Target, the galactitol-specific PTS system IIB component from Tetragenococcus: MSNKTIKIFVACGSGIATSTLVQEKVKKFFTEETDIKPVITKGNLNQIGSQDNKVDLILVTSSYKKDTKSPIIQVTNLISGVNEEKTKKEILAKSEELAK

Starting minibinder, 87 residues: SPDDEVRAFFRRELERISGEVYRETGSELLKSNYIEVATEQFDKIRRRYYYLLYYYDDDDDALKFLKSLILTTLTELLRIFIESAKQ

The two are predicted to dock like this:
């Protein structure tokens, strides 16, 4: 088994508490569901442009309409708890694809 | 006490804003989840800034800071819950 990592940028609005909540949930289901190690950096939506070439995956808590090189997944469901499993599966599937 | 005042402020704003979650989404589940998540975040704020409640208890700026942080957090969560309902 390889020690695969992926770099994830979590872009939230202004609340440090909400980006921390996303980080906690992502770390938990990566530990439970995969051998991939997530390396998470947190910031705001204005930083997506500068982070795009530094990370493998971008998670956002709002809609983001600009083109990016890295995949973007909206993760408001991880915070609200409704359809959380769908969003978890999407993140994990994309992470497995990116870690190849 | 400042802790009592912060808790009363949180309860008042939580009731108001969780009502907005229901009004905007029509979902009792989202309202219930909002209350749970907001309460967890409030508890984290209190633990992180415990020293402001004990060592600066007569400092209006410290209390204003805590109330502003709580309200900012609740407002961000409101936006996120409304956005989640669109998916």
């Amino acid at each position: 088994m390889s020690n695969k990592t992926i770099k994830i940028f979590v872009a939230c609005g202004s609340g440090i508490a909400t980006s921390t909540l996303v980080q906690e949930k992502v770390k938990k289901f990566f530990t439970e569901e995969t051998d991939i190690k997530p390396v998470i950096t947190k910031g705001n939506l204005n930083q997506i442009g500068s982070q795009d070439n530094k990370v493998d995956l971008i998670l956002v808590t709002s809609s983001y309409k600009k083109d990016t090189k890295s995949p973007i997944i909206q993760v408001t469901n991880l915070i609200s708890g409704v359809n959380e499993e769908k969003t978890k599966k999407e993140i994990l599937a994309k992470s497995e694809e990116l870690a190849k | 006490s400042p802790d009592d005042e912060v808790r009363a402020f949180f309860r008042r704003e939580l009731e108001r804003i969780s009502g907005e979650v229901y009004r905007e989404t029509g979902s009792e589940l989202l309202k219930s989840n909002y209350i749970e998540v907001a309460t967890e975040q409030f508890d984290k704020i209190r633990r992180r800034y415990y020293y402001l409640l004990y060592y600066y208890d007569d400092d209006d700026d410290a209390l204003k800071f805590l109330k502003s942080l709580i309200l900012t957090t609740l407002t961000e969560l409101l936006r996120i819950f409304i956005e989640s309902a669109k998916q």

The site on the target comprised the C12–G15 segment, the following helix from I16 to E24, a loop around T61, and the stretch from Q74 to V82. Binder helix 3 supplied most of the starting interface, with E76 against target G13 and T18, I80 and F81 around target I79, and S84 hydrogen-bonded to target N77 and S80. From binder helix 2, L29 and L30 rested on target V82, and K44 formed a salt bridge with target E24.

All structures and binding outcomes here are predictions, with no experimental measurements behind them. Each design was made from and compared with the best one so far, called the reference, which was initially the starting minibinder.

## Design 1: Q41E/I80M/E83D

Q41E/I80M/E83D greatly reduced predicted binding. In the reference, binder I80 lay among target T18, T61, T76 and I79, binder E83 hydrogen-bonded to target Q74, and binder Q41 only grazed target A17 and L21. The variant could not be placed reliably on the target. A shorter acid at position 83 may have fallen short of its partner, but no single swap could be blamed.

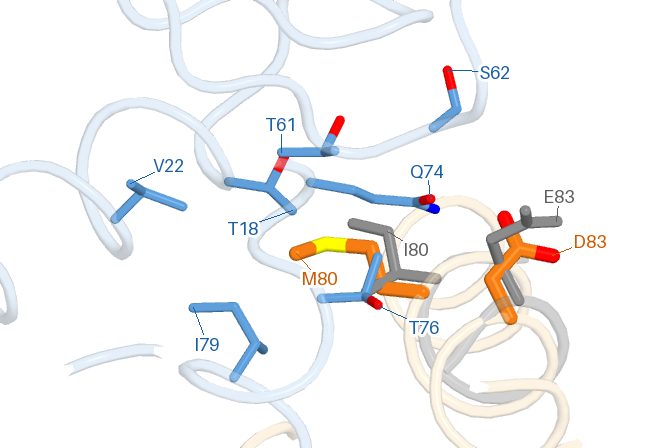
Binder swaps I80M/E83D near target T18, T61, Q74, T76 and I79, with old side chains in gray, new ones in orange and target residues in blue. The close-ups each come from a single predicted structure, whose polar contacts are dashed; the discussion ignores those that don't recur across predictions.

## Design 2: E76D/I80M/Q87S

With E76D/I80M/Q87S, predicted binding was essentially unchanged. Binder D76 traded the glutamate's hydrogen bond to the target G13 backbone for bonds to target T18 and the G15 backbone. Binder M80 kept the isoleucine's partners and also reached target V22. Against this, binder S87 lost the bond to target Q74, binder L77 left target T18, and binder R79 released the target T61 backbone. Gains and losses may have cancelled, and the reference was retained.

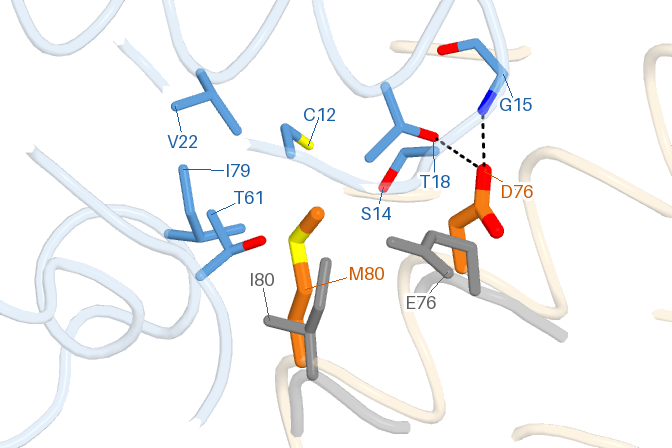
Binder swaps I80M/E76D with target S14, G15, T18, V22, T61 and I79.

## Design 3: V37K/I80V/E83K

Predicted binding was sharply reduced by V37K/I80V/E83K, and no dependable bound arrangement emerged. Binder V37 had sat at the edge of target L21 and I79, a nonpolar setting likely to disfavor lysine. Valine offered less bulk to fill the space of binder I80, while E83K reversed the charge of a residue bonded to target Q74. Any of these could have contributed.

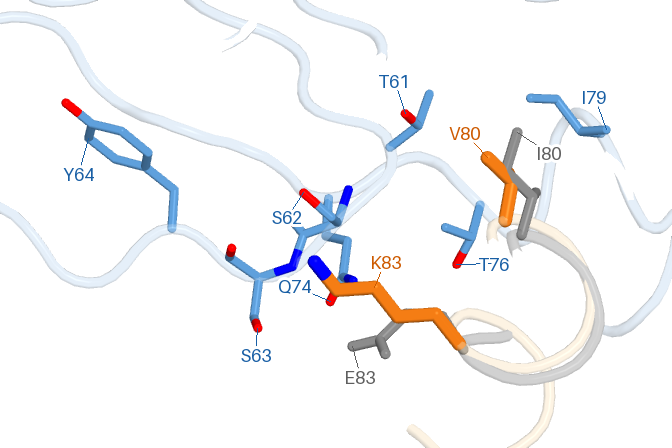
Binder swaps I80V/E83K, laid onto the reference pose, near target T61, Q74, T76 and I79.

## Design 4: S68R

S68R left predicted binding about the same. Neither serine nor the much longer arginine made lasting contact with the target from this position on binder helix 3, which probably explains the tolerance. The swap was not kept.

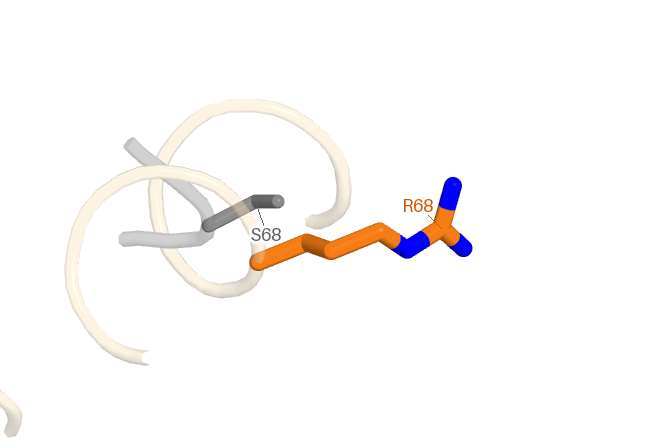
Binder swap S68R, with no target residue close enough to draw.

## Design 5: D43R

Predicted binding was also unchanged after D43R. This position on binder helix 2 did not engage the target with either side chain, so even a charge reversal apparently mattered little. The starting design remained the reference.

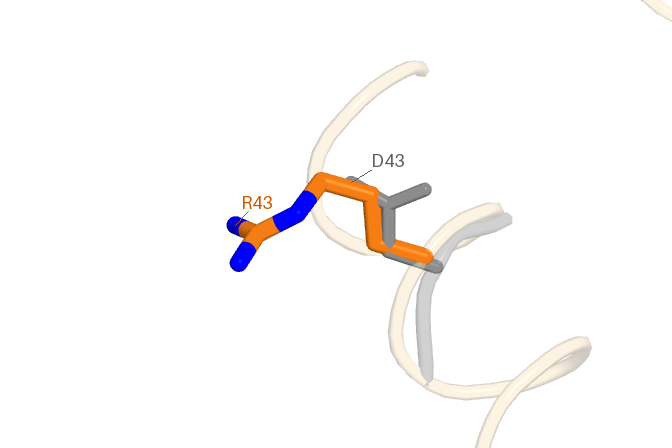
Binder swap D43R, with no target residue in drawing range.

## Design 6: T72N

T72N made no appreciable difference to predicted binding. Threonine and asparagine both merely brushed target S14 from binder helix 3. Nearby, binder E76 gained a hydrogen bond to the target S14 backbone, but this brought no evident advantage and the swap was set aside.

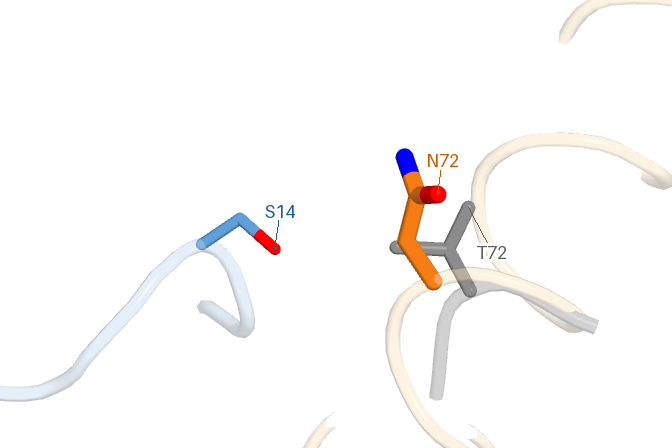
Binder swap T72N beside target S14.

## Design 7: S84A

S84A reduced predicted binding. Near the end of binder helix 3, alanine still rested against target T76, but it lacked the hydroxyl through which serine had hydrogen-bonded to target N77 and S80. Because this was the only swap and the packing survived, the loss of those polar contacts was the likely cause.

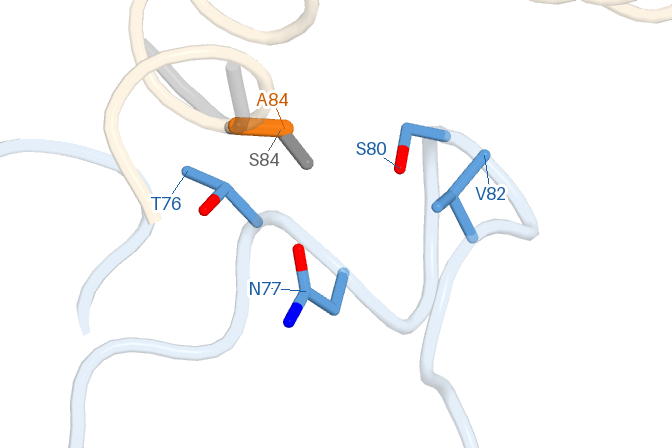
Binder swap S84A among target T76, N77, S80 and V82.

## Design 8: E40D

E40D had little effect on predicted binding and was not carried forward. The swap shortened an acidic side chain on binder helix 2 while preserving its charge, and neither version held a consistent contact with the target.

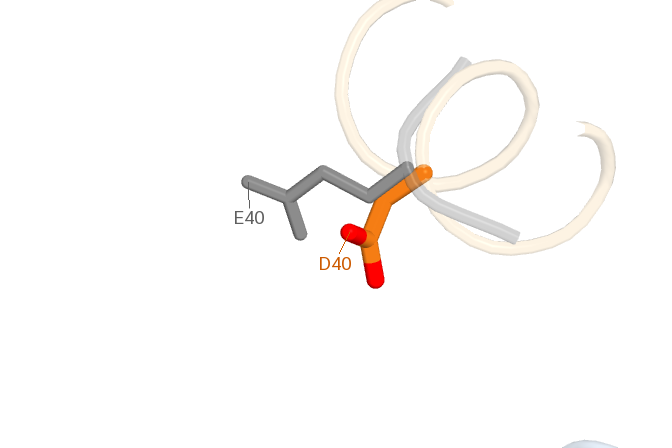
Binder swap E40D, with no target residue near enough to show.

## Design 9: F81N

A large reduction in predicted binding followed F81N. The ring of binder F81 had lain against target I79 and S80, whereas the asparagine variant had no reliably modelled position on the target. A small polar amide was probably a poor substitute for this broad nonpolar surface.

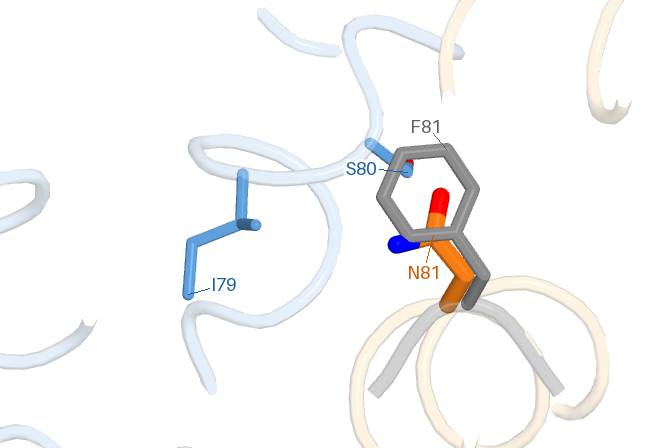
Binder swap F81N, laid onto the reference pose, beside target I79 and S80.

## Design 10: Y49F/L69V/T73D

Y49F/L69V/T73D improved predicted binding, and this design became the reference. Binder T73 had only grazed target A17. In its place, D73 nestled against target G15, A17 and T18 and hydrogen-bonded to the backbone of target I16, A17 and T18, with further bonding to T18. These residues begin a helix, where exposed backbone NH groups and a partial positive charge generally suit a carboxylate.

Binder position 49 stayed out of contact, and V69 only approached target I16. Elsewhere, binder Q41 bonded to the target A17 backbone, binder I45 settled against that same residue, and binder E76 bonded to the target S14 backbone, while binder L77 and I80 left target T18. The aspartate offered the most plausible explanation, although this design did not separate the three swaps.

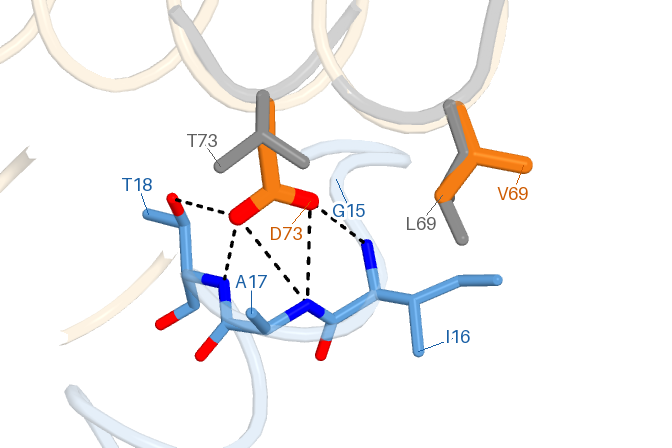
Binder swaps T73D/L69V with target G15, I16, A17 and T18.

## Design 11: T72N

On the new reference, T72N reduced predicted binding. Binder T72 now packed against target S14, and asparagine replaced that contact with a hydrogen bond. Meanwhile, binder Q41 lost its bond to target A17 and its contact with target L21, and binder I45 parted from target A17. Since the swap had been neutral in design 6, its cost seemed to depend on how the rest of the binder was seated.

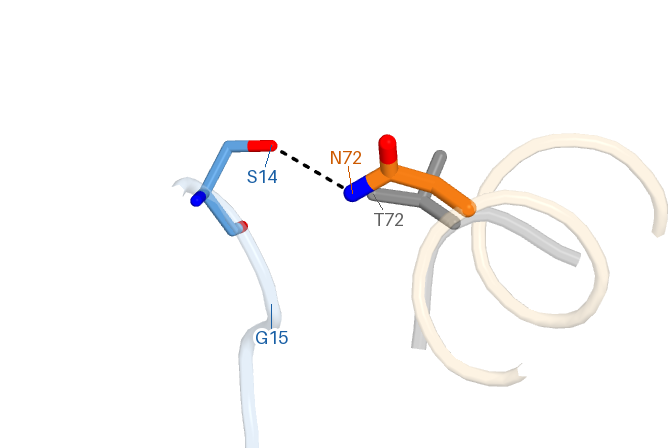
Binder swap T72N next to target S14 and G15.

## Design 12: R79F/F81Y/Q87L

For R79F/F81Y/Q87L, predicted binding was greatly reduced. The nonpolar replacements removed hydrogen bonding between binder R79 and target T61 and between binder Q87 and target Q74. Binder Y81 stayed against target S80 and bonded to the target I79 backbone, but no longer packed against that residue. Binder V69 gained contact with target I16, yet binder L29, N33 and Q41 lost contacts with target V82, S80 and L21, respectively. The pattern suggested a broad loosening that could not be assigned to one swap.

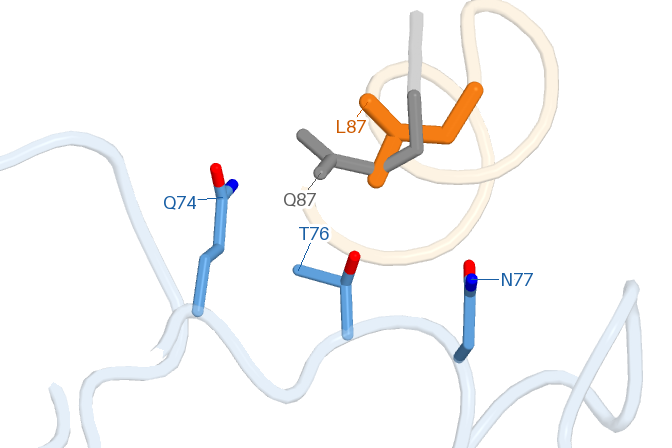
Binder swap Q87L near target Q74, T76 and N77.

## Design 13: V37L/R48I/D73T

V37L/R48I/D73T reduced predicted binding. Restoring threonine at binder position 73 erased the hydrogen-bond network with target I16, A17 and T18. Binder I48 lacked the arginine's contact with target I16, and binder Q41 disengaged from target A17 and L21, while binder L37 remained as peripheral as valine. The result was consistent with an important role for the aspartate, without isolating it.

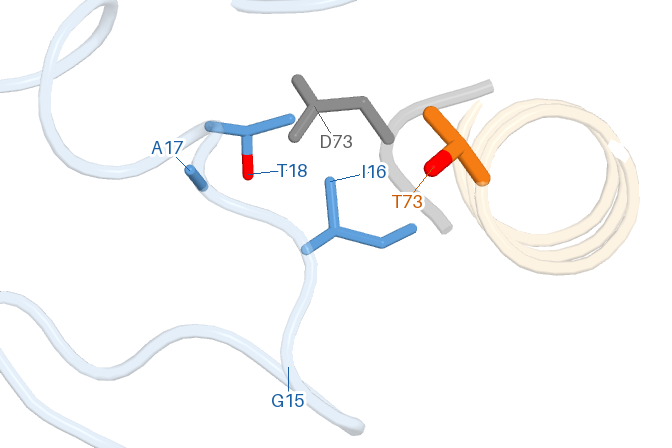
Binder swap D73T with target G15, I16, A17 and T18.

## Design 14: V37Y/T72Q/S84Q

Predicted binding fell steeply with V37Y/T72Q/S84Q, and the complex was too uncertain for new contacts to be assigned. Each swap enlarged a side chain. Glutamine may have been too long for the space binder S84 occupied beside target T76, N77 and S80, but crowding at binder positions 37 or 72 was also possible.

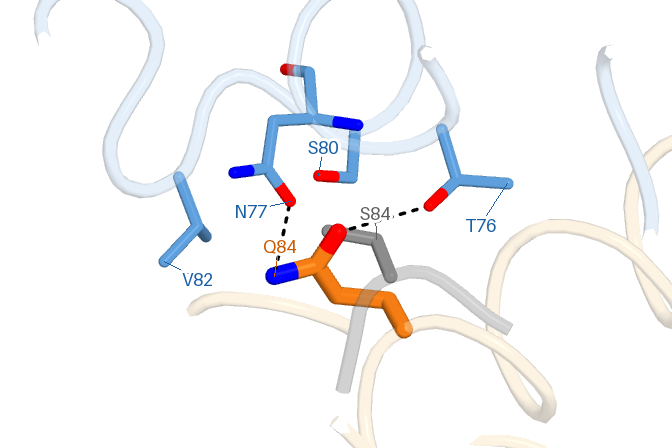
Binder swap S84Q among target T76, N77, S80 and V82.

## Design 15: S84A

Repeated on the design 10 reference, S84A strongly reduced predicted binding. Alanine again kept contact with target T76 while forfeiting the bonds to target N77 and S80. This time binder Q41 also lost its bond to target A17 and its contact with target L21, and binder D73 no longer lay against target G15. These distant changes may account for the larger penalty.

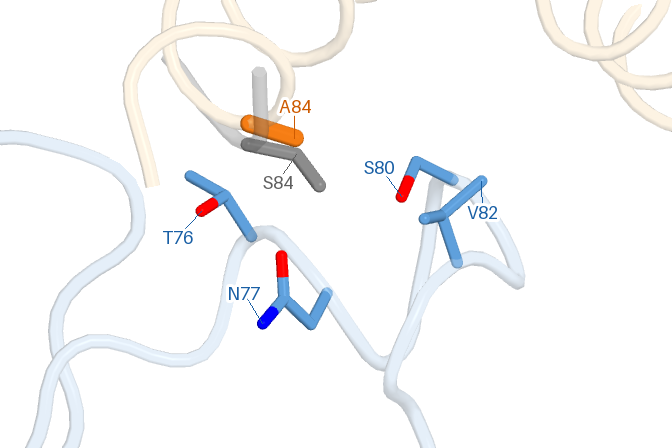
Binder swap S84A with target T76, N77, S80 and V82.

## Design 16: R48F

After R48F, predicted binding was effectively unchanged, and the reference stood. The arginine on binder helix 2 had leaned on target I16, whereas phenylalanine found no stable partner. That contact therefore appeared dispensable, making its loss a less likely explanation for design 13.

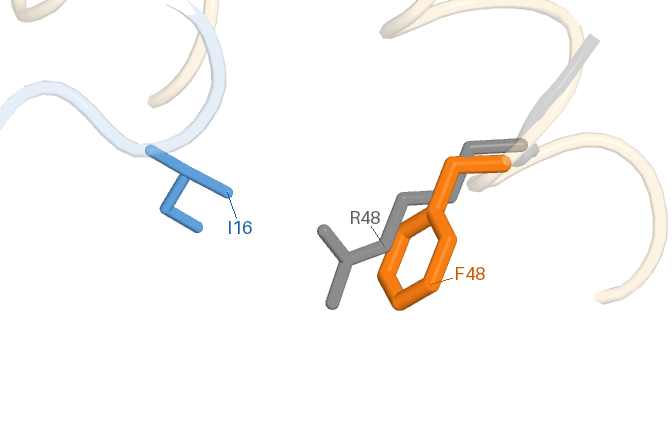
Binder swap R48F near target I16.

## Design 17: I80D/F81L/Q87E

I80D/F81L/Q87E reduced predicted binding by a wide margin and yielded no trustworthy bound model. Aspartate introduced a charge where binder I80 had been packed against target T61, T76 and I79, probably at a cost in lost hydration. The other swaps removed the aromatic ring beside target I79 and S80 and turned the amide bonded to target Q74 into an acid. Their separate effects were unresolved.

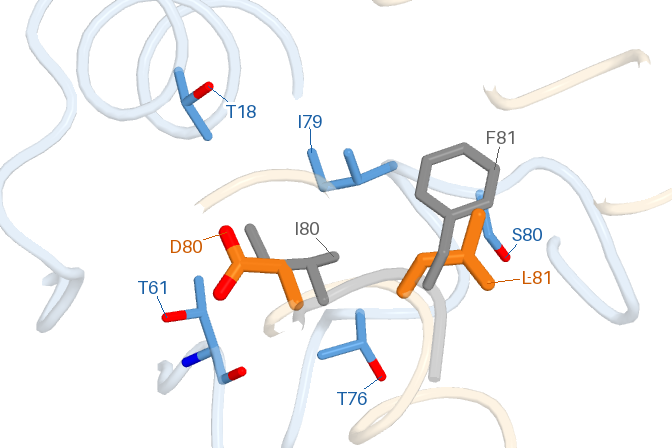
Binder swaps I80D/F81L, laid onto the reference pose, with target T18, T61, T76, I79 and S80.

## Design 18: Q41I

Q41I improved predicted binding and was carried forward. Binder Q41 had hydrogen-bonded to the target A17 backbone and touched target A17 and L21, whereas isoleucine packed against target T18. Binder E40 and K44 now lay against target L21. Added nonpolar contact along helix 2 may have outweighed the lost bond, the loss of binder D73 packing against target T18, and the approach of binder E40 to the like-charged target E24.

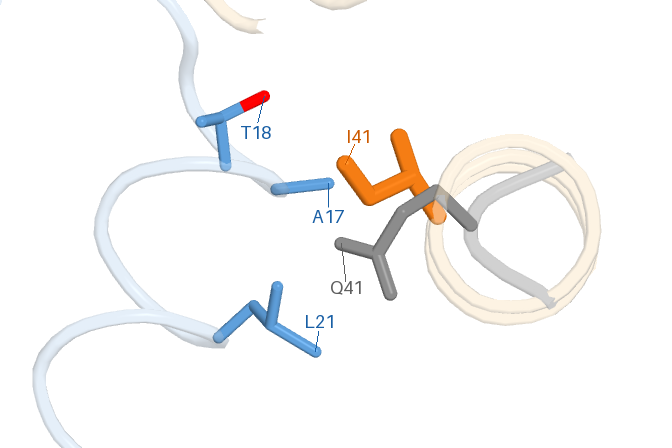
Binder swap Q41I with target A17, T18 and L21.

## Final design and target preferences

Design 18 was the best overall. It carried Q41I/Y49F/L69V/T73D, and its predicted binding was greatly improved over the start, with a confidently modelled interface.

Final sequence: SPDDEVRAFFRRELERISGEVYRETGSELLKSNYIEVATEIFDKIRRRFYYLLYYYDDDDDALKFLKSVILTDLTELLRIFIESAKQ

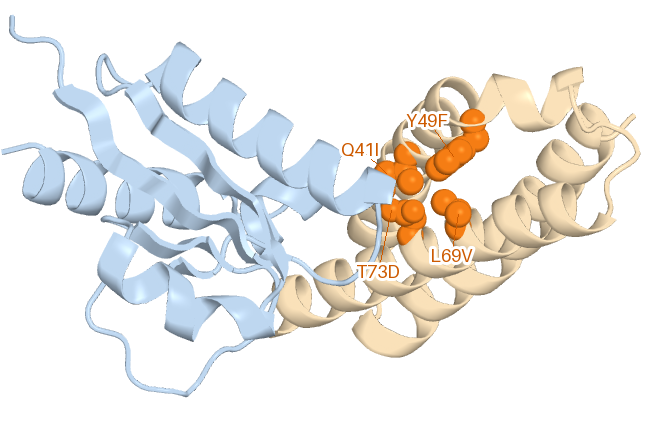
The whole final complex, with the target in pale blue, the binder in pale orange and side chains that differ from the start as orange spheres.

The predictions favor a binder whose helix 3 places nonpolar side chains between polar anchors. At one end, acidic binder residues D73 and E76 meet the target backbone from G13 to T18, although D73 was never tested alone. At the other, binder S84 offers a small hydroxyl to target N77 and S80, supported by the amide of binder Q87 near target Q74. Between them, binder I80 and F81 supply hydrophobic bulk, with methionine tolerated at position 80 in one combination. On helix 2, the predictions favor isoleucine at binder position 41 against target T18, while binder L29 and L30 cover target V82 and binder K44 pairs with target E24.

The clearest changes to avoid, for predicted binding, are removing the hydroxyl of binder S84, replacing F81 with a small polar residue, and putting asparagine at position 72 once threonine packs against target S14. Combined swaps also caution against a charge at binder position 80 or loss of the acid at 73. The swaps tried alone at binder positions 40, 43, 48 and 68 were tolerated but offered no predicted gain.